# Designing a minibinder against a peptidase

Target peptidase: MKYGFFDEKELQSPKDPYKSPFPHVVRDELLNLLNRIRREWGKPVLVNSGYRSPEYNATIPGAVPNSYHTKGMAADIRPDDPRLIPEFQDLCLEINADGGVGLYDAFVHVDVRGRHAFWDYRSRK

Starting binder: MPETPREQFKRMLRELHRLNRRIGIGRVAIEYDPKTGKVDVEHNGRVKADGVDLEDFLRQFPSARDLVAYLLQ

A model of the two together, with the target as the first chain:
Amino acid sequence: MKYGFFDEKELQSPKDPYKSPFPHVVRDELLNLLNRIRREWGKPVLVNSGYRSPEYNATIPGAVPNSYHTKGMAADIRPDDPRLIPEFQDLCLEINADGGVGLYDAFVHVDVRGRHAFWDYRSRK
Amino acid sequence: MPETPREQFKRMLRELHRLNRRIGIGRVAIEYDPKTGKVDVEHNGRVKADGVDLEDFLRQFPSARDLVAYLLQ
Repeated sequence: MKYGFFDEKELQSPKDPYKSPFPHVVRDELLNLLNRIRREWGKPVLVNSGYRSPEYNATIPGAVPNSYHTKGMAADIRPDDPRLIPEFQDLCLEINADGGVGLYDAFVHVDVRGRHAFWDYRSRK
Repeated sequence: MPETPREQFKRMLRELHRLNRRIGIGRVAIEYDPKTGKVDVEHNGRVKADGVDLEDFLRQFPSARDLVAYLLQ
């Protein structure tokens, strides 16, 4: 099942044995954000992580227990062409300027927390 | 038409991201809560601004370069 541009299976990992409690796997606010990013990007947007059950989240190294992913409010996304990651990062910052945007080397974290949060955790020096 | 403080802040964040992509200043995190009007900044896990009013923050750091200079001192 697709919800706009995104397949149900990419919005929740098949490895997570606990199904999302949300009708569209993630909250509608996040789904609307992801579809807007995809539409404005004009190219495929891949989801590394979307909804995580609290139980599944606890198995992921480095994940915090109250992650916005467990609330259906966050996704880790990337362009299908990794050479375009800088341009994709620019777009996410522009579109989700009023929410959470985290920059990593190979993906972008976006969330709908309702306030500005920006972090840059890219590893280059 | 003058830029609002919120618009200036958003522009500074975009400038900061682009600058950090070029020069690499380490891990930076910035938060602004519209309910309180306050900005928080961390750099490499250390607090650099703790609940600073948005307009005061922008007065002290009118550009991403000004903020980066402060963070690297």

All structures and binding effects described here come from computer prediction, not from experiment.

## Mutant 1

Problem: What happens when the starting binder takes the mutation histidine 17 to threonine?

Solution: Computed binding holds level, so the starting design remains the current lead. From the binder's first helix, threonine still touches the target's hydrophobic Leu93, Leu103 and Phe118. Histidine's side-chain hydrogen bonds to target Asp90 and Arg122 disappear, suggesting they are dispensable.

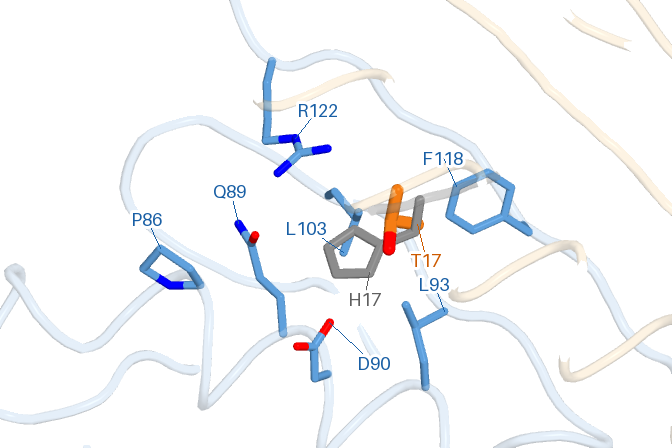
Histidine 17 (old side chain, gray) to threonine (new, orange), with target residues including Asp90, Phe118 and Arg122 in blue. Here and below, any dashes link polar atoms that lie close in one sampled model; the text follows the consensus of the predictions, so the two can differ.

## Mutant 2

Problem: How do arginine 27 to asparagine, glutamate 31 to arginine and tyrosine 32 to tryptophan fare together?

Solution: The mutant is predicted to bind worse and is dropped. Originally, binder loop residue Arg27 rests on target Tyr121, while binder strand residues Glu31 and Tyr32 meet target Arg113, Arg115 and His116. Replacing glutamate's salt bridges with charge repulsion may hurt, but no reliable structure emerges to check this.

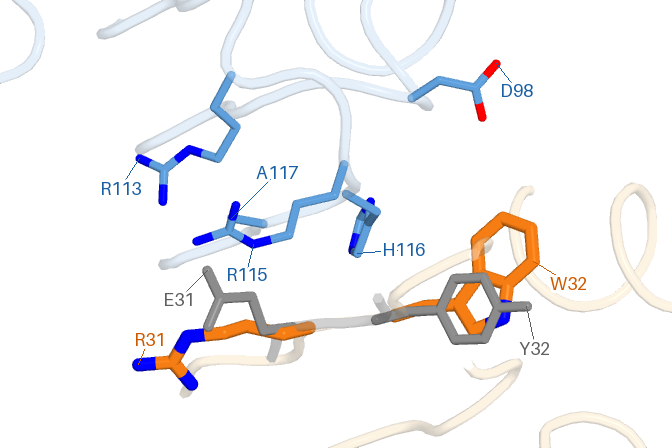
Glutamate 31 to arginine and tyrosine 32 to tryptophan, near target Arg113, Arg115 and His116.

## Mutant 3

Problem: What about arginine 21 to glutamine, isoleucine 23 to methionine and arginine 27 to leucine?

Solution: Computed binding goes down, and the current lead stays. Glutamine cannot keep binder Arg21's salt bridge to target Asp90, and the other mutations alter contacts with target Arg124 and Tyr121. The mutant's placement is too uncertain to identify a cause.

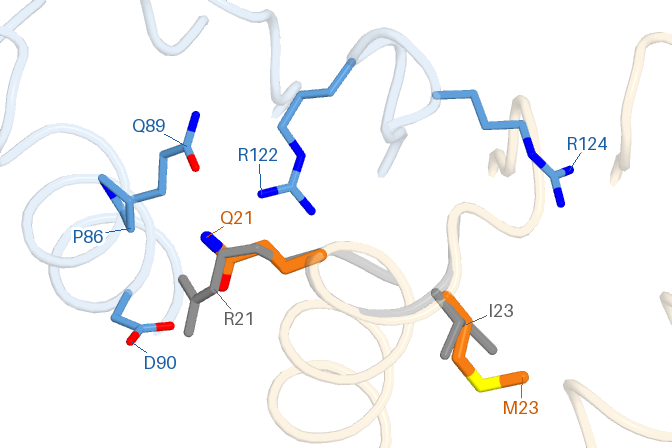
Arginine 21 to glutamine and isoleucine 23 to methionine, near target Pro86, Asp90 and Arg124.

## Mutant 4

Problem: What does phenylalanine 9 to tyrosine do in the first helix?

Solution: It is predicted to boost binding greatly, and the mutant becomes the current lead. The ring still lies against target His116 and now also hydrogen-bonds to it, a plausible benefit of the added hydroxyl.

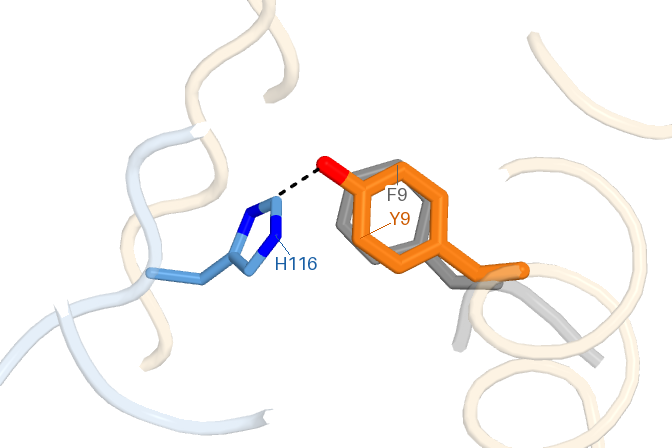
Phenylalanine 9 to tyrosine, beside target His116.

## Mutant 5

Problem: How does tyrosine 70 to phenylalanine affect the complex?

Solution: The prediction hardly moves, and tyrosine stays. Neither ring makes lasting contact with the target from this site in the third helix.

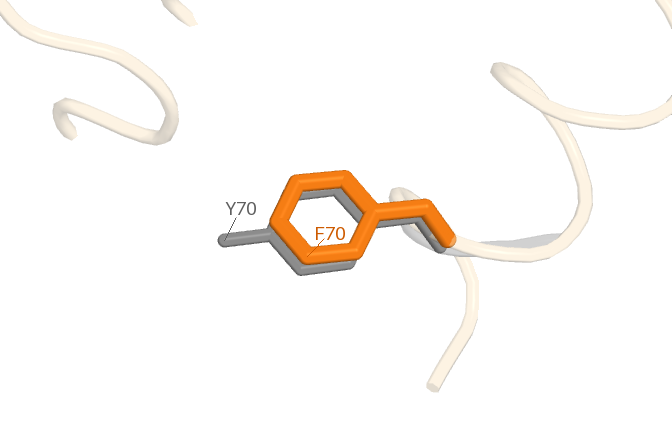
Tyrosine 70 to phenylalanine, with no target residue close enough to draw.

## Mutant 6

Problem: What follows from histidine 17 to alanine?

Solution: The mutant comes out ahead in the prediction and becomes the current lead. Alanine keeps the contact with target Phe118 and a backbone hydrogen bond to target Arg122. It gives up histidine's side-chain hydrogen bonds and its packing against target Leu93 and Leu103. The contacts alone do not explain the gain; perhaps a small residue lets the helix settle more comfortably.

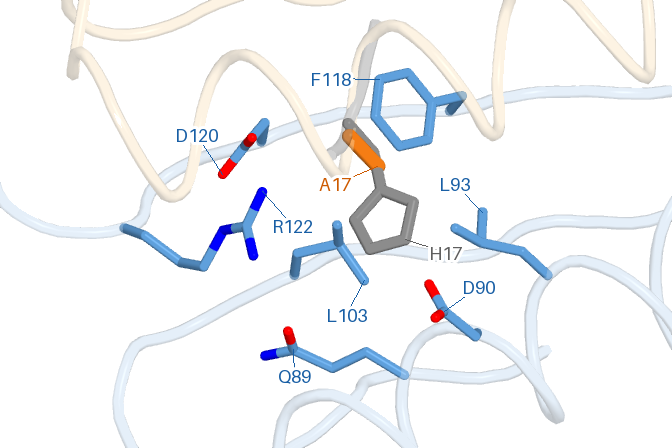
Histidine 17 to alanine, among target Asp90, Leu93, Phe118 and Arg122.

## Mutant 7

Problem: What results from combining methionine 12 to leucine, arginine 21 to glutamine and valine 28 to isoleucine?

Solution: The combination is predicted to stabilize the complex, and all three are carried forward. Binder Gln21 lies against target Pro86 and Arg122, losing the salt bridge to Asp90 but possibly relieving repulsion from Arg122. Binder Ile28 keeps its backbone pairing with target Asp120, and position 12 makes no lasting contact. No single mutation can be credited.

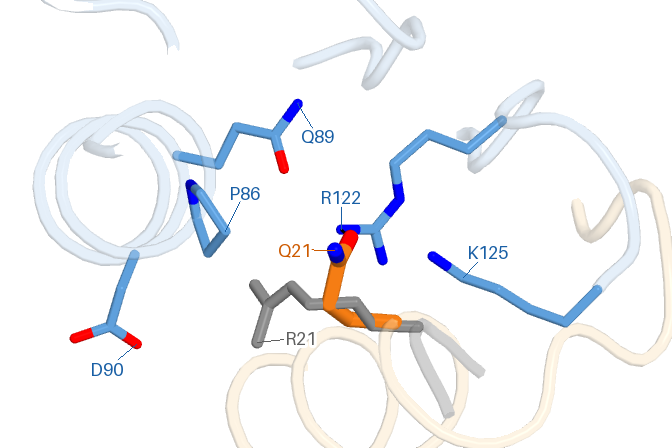
Arginine 21 to glutamine, near target Pro86, Asp90 and Arg122.

## Mutant 8

Problem: How does alanine 17 to glutamine fare?

Solution: Computed binding goes down sharply, so alanine stays. Glutamine recovers histidine-like hydrogen bonds to target Asp90 and Arg122, but binder Arg14 loses its salt bridge to target Glu94. The longer side chain may buy its contacts by disturbing the helix's fit.

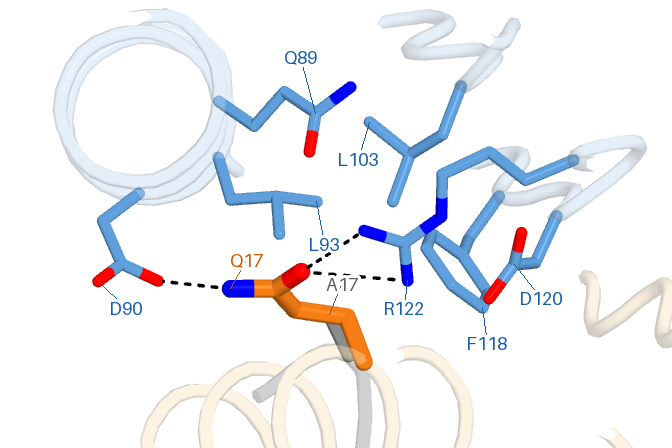
Alanine 17 to glutamine, among target Asp90, Phe118 and Arg122.

## Mutant 9

Problem: What is the effect of leucine 16 to phenylalanine in the first helix?

Solution: Predicted binding is about the same, and leucine stays. The ring packs against target Phe118, which leucine only grazes, yet the fuller contact brings no clear benefit.

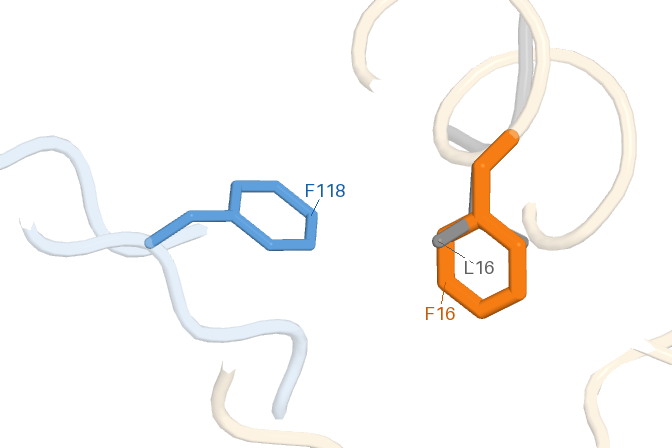
Leucine 16 to phenylalanine, beside target Phe118.

## Mutant 10

Problem: What do tyrosine 9 to phenylalanine, alanine 17 to glutamate and isoleucine 28 to valine do together?

Solution: The mutant is predicted to bind far worse and is dropped. Binder Glu17 gains a salt bridge to target Arg122 but sits near the negative target Asp90. Binder Phe9 loses the hydrogen bond to target His116, while the backbone pairing at position 28 survives. Mutant 8 makes position 17 the likeliest suspect, though it is not isolated here.

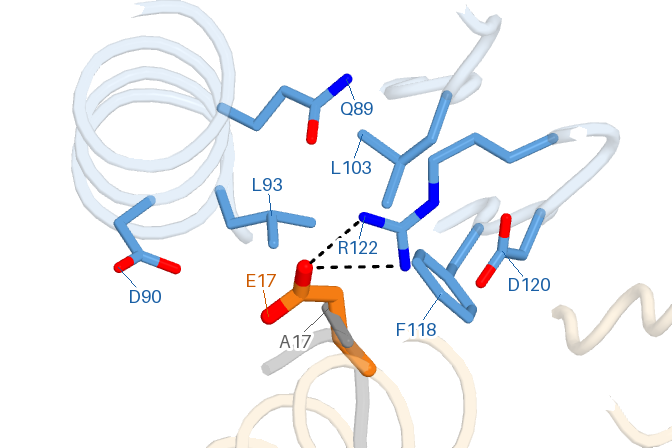
Alanine 17 to glutamate, near target Asp90, Phe118 and Arg122.

## Mutant 11

Problem: What happens with leucine 16 to tryptophan?

Solution: It is predicted to destabilize the complex severely, so leucine stays. Tryptophan reaches target Phe118 and Asp120, but binder Ala17 loses its own contact with Phe118. Since phenylalanine is tolerated, the double ring may exceed the available room.

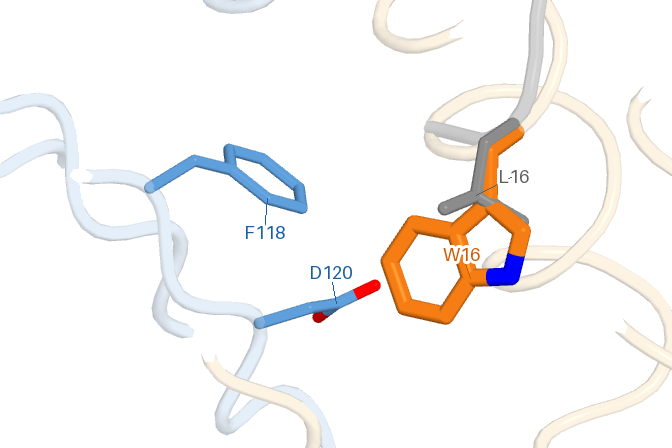
Leucine 16 to tryptophan, beside target Phe118 and Asp120.

## Mutant 12

Problem: How does the binder respond to glycine 24 to glutamine?

Solution: The mutant comes out far behind in the prediction and is set aside. This loop glycine only brushes target Arg124 and Lys125, and the mutant cannot be placed reliably. The loop may need glycine's small size or unusual backbone freedom.

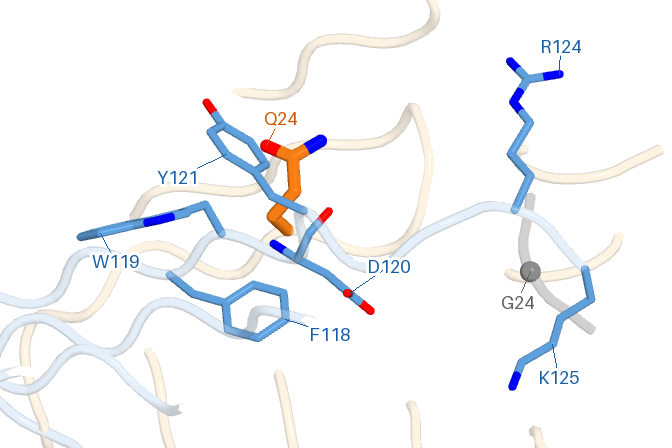
Glycine 24 to glutamine, overlaid on the current lead's pose near target Arg124 and Lys125.

## Mutant 13

Problem: What comes of lysine 10 to glutamate, isoleucine 23 to valine and glutamate 31 to aspartate?

Solution: Together they are predicted to diminish binding, and none is kept. The shorter binder Asp31 loses the salt bridge to target Arg115. Binder Glu10 still touches target Ala97, and binder Val23 grazes target Lys125, but binder Arg14 no longer pairs with target Glu94. The lost salt bridges may outweigh new hydrogen bonds elsewhere.

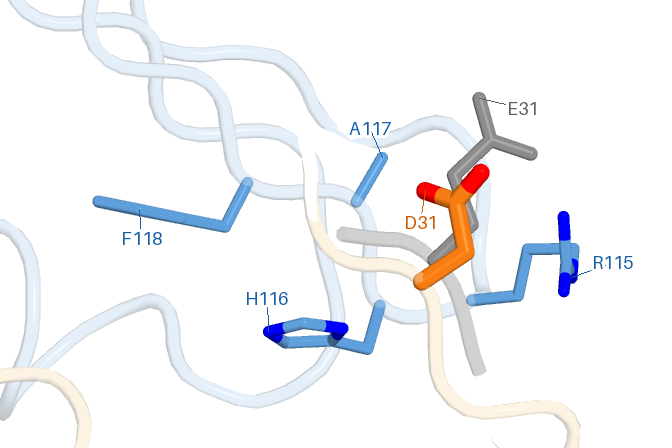
Glutamate 31 to aspartate, near target Arg115, His116 and Ala117.

## Mutant 14

Problem: How do methionine 1 to serine, tyrosine 9 to phenylalanine and lysine 35 to alanine perform?

Solution: Computed binding goes up, making this the current lead. Loop positions 1 and 35 make no lasting target contact, and binder Phe9 touches target His116 without tyrosine's hydrogen bond. Elsewhere, binder Lys10 gains a salt bridge to target Glu94, and binder Pro34 meets target Arg115. The gain belongs to the set, but the hydroxyl favored in mutant 4 appears unnecessary in this context.

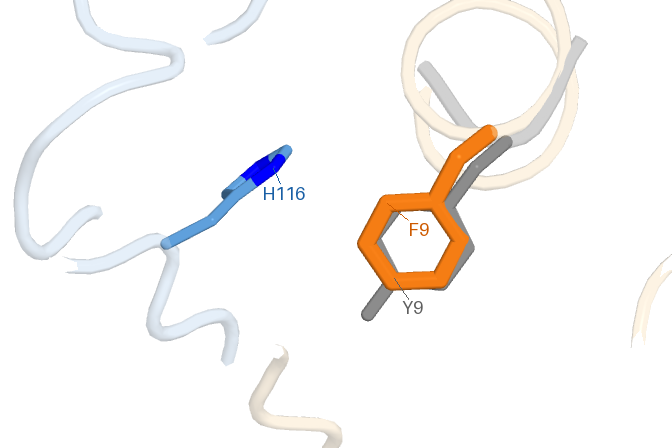
Tyrosine 9 to phenylalanine, beside target His116.

## Mutant 15

Problem: What does leucine 16 to isoleucine change?

Solution: The mutant is predicted to bind worse, so leucine stays. Isoleucine packs against target Phe118, but binder Lys10, Leu13 and Arg14 lose contacts with target Glu94, His116 and Leu93, respectively. Branching close to the backbone may unsettle the helix.

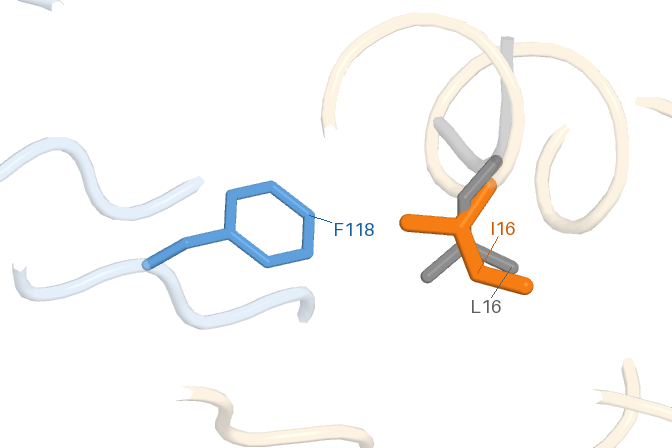
Leucine 16 to isoleucine, beside target Phe118.

## Mutant 16

Problem: What about asparagine 20 to aspartate in the first helix?

Solution: It is predicted to diminish binding greatly and is not kept. Asparagine hydrogen-bonds to target Asp120, whereas aspartate sets a negative charge against it. The two side chains are nearly the same shape, so repulsion is the likely cause.

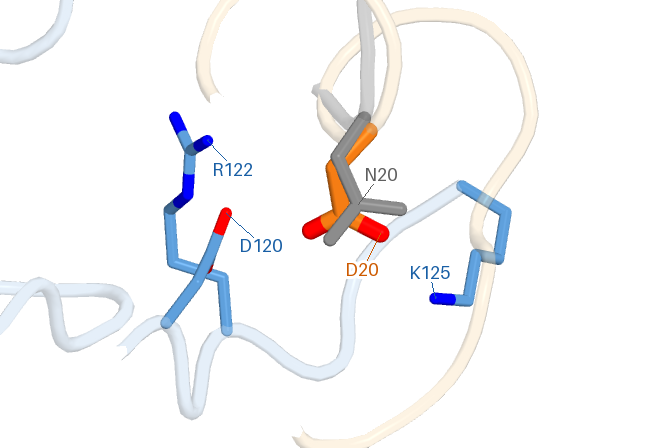
Asparagine 20 to aspartate, near target Asp120 and Arg122.

## Mutant 17

Problem: How does phenylalanine 9 to methionine fare?

Solution: Computed binding is essentially unchanged, and phenylalanine stays. Methionine only skims target His116, suggesting that this design does not depend on ring packing there.

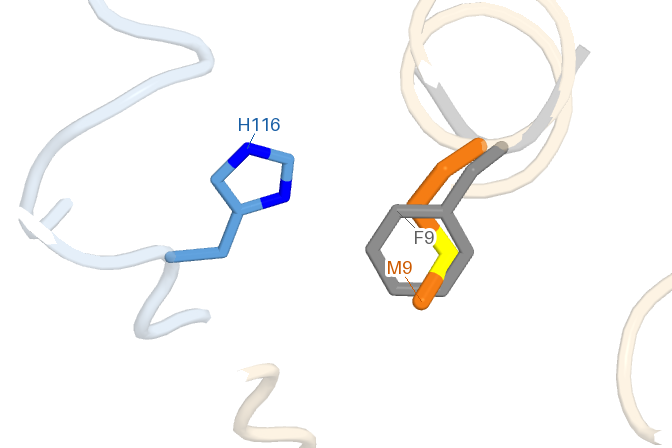
Phenylalanine 9 to methionine, beside target His116.

## Mutant 18

Problem: What follows from arginine 6 to tyrosine in the first helix?

Solution: The mutant comes out behind in the prediction, and arginine stays. Tyrosine keeps a hydrogen bond to the backbone of target Ala97, but replaces the salt bridge to target Asp98 with a hydrogen bond and packing. Binder Lys10 switches from target Glu94 to Asp98. This acidic patch seems to prefer having both positive partners.

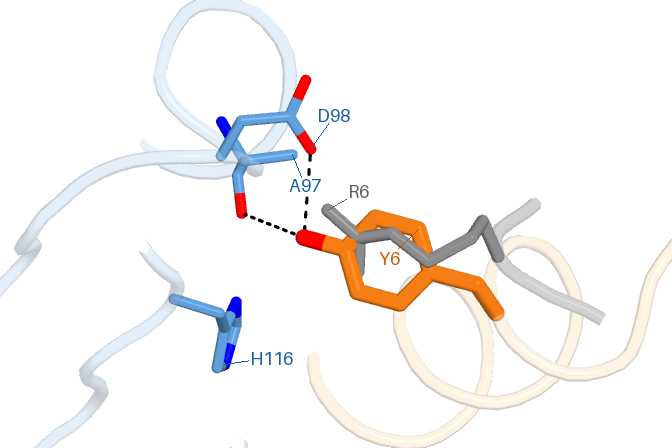
Arginine 6 to tyrosine, near target Ala97, Asp98 and His116.

## What this target wants from a binder

Mutant 14 is the best design overall and is predicted to bind far better than the start. It carries Ser1, Leu12, Ala17, Gln21, Ile28 and Ala35.

Final binder: SPETPREQFKRLLRELARLNQRIGIGRIAIEYDPATGKVDVEHNGRVKADGVDLEDFLRQFPSARDLVAYLLQ

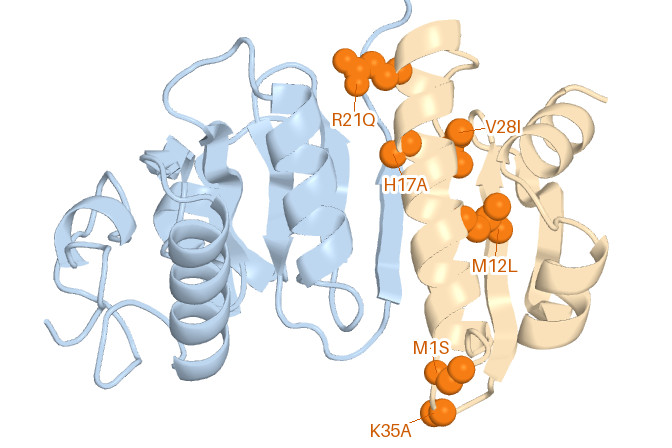
The final complex, with the target pale blue, the binder pale orange and side chains that differ from the start as orange spheres.

The predictions favor a helix and a strand working together. On the helix, positive binder Arg6, Lys10, Arg14 and Arg18 face target Asp90, Glu94 and Asp98, while binder Leu13 and a small Ala17 cover target Phe118. Position 20 favors a neutral hydrogen-bonding partner for target Asp120, and position 16 accepts leucine or phenylalanine. Position 9 depends on context: tyrosine helps greatly at first, but phenylalanine or methionine later suffices.

On the strand, the backbones of binder Ile28, Ile30 and Tyr32 pair with target Asp120, Phe118 and His116, and binder Glu31 has the length and charge to reach target Arg115. The predictions favor keeping glycine at binder position 24, and avoiding long polar side chains at 17, tryptophan or isoleucine at 16, a negative charge at 20 and tyrosine at 6.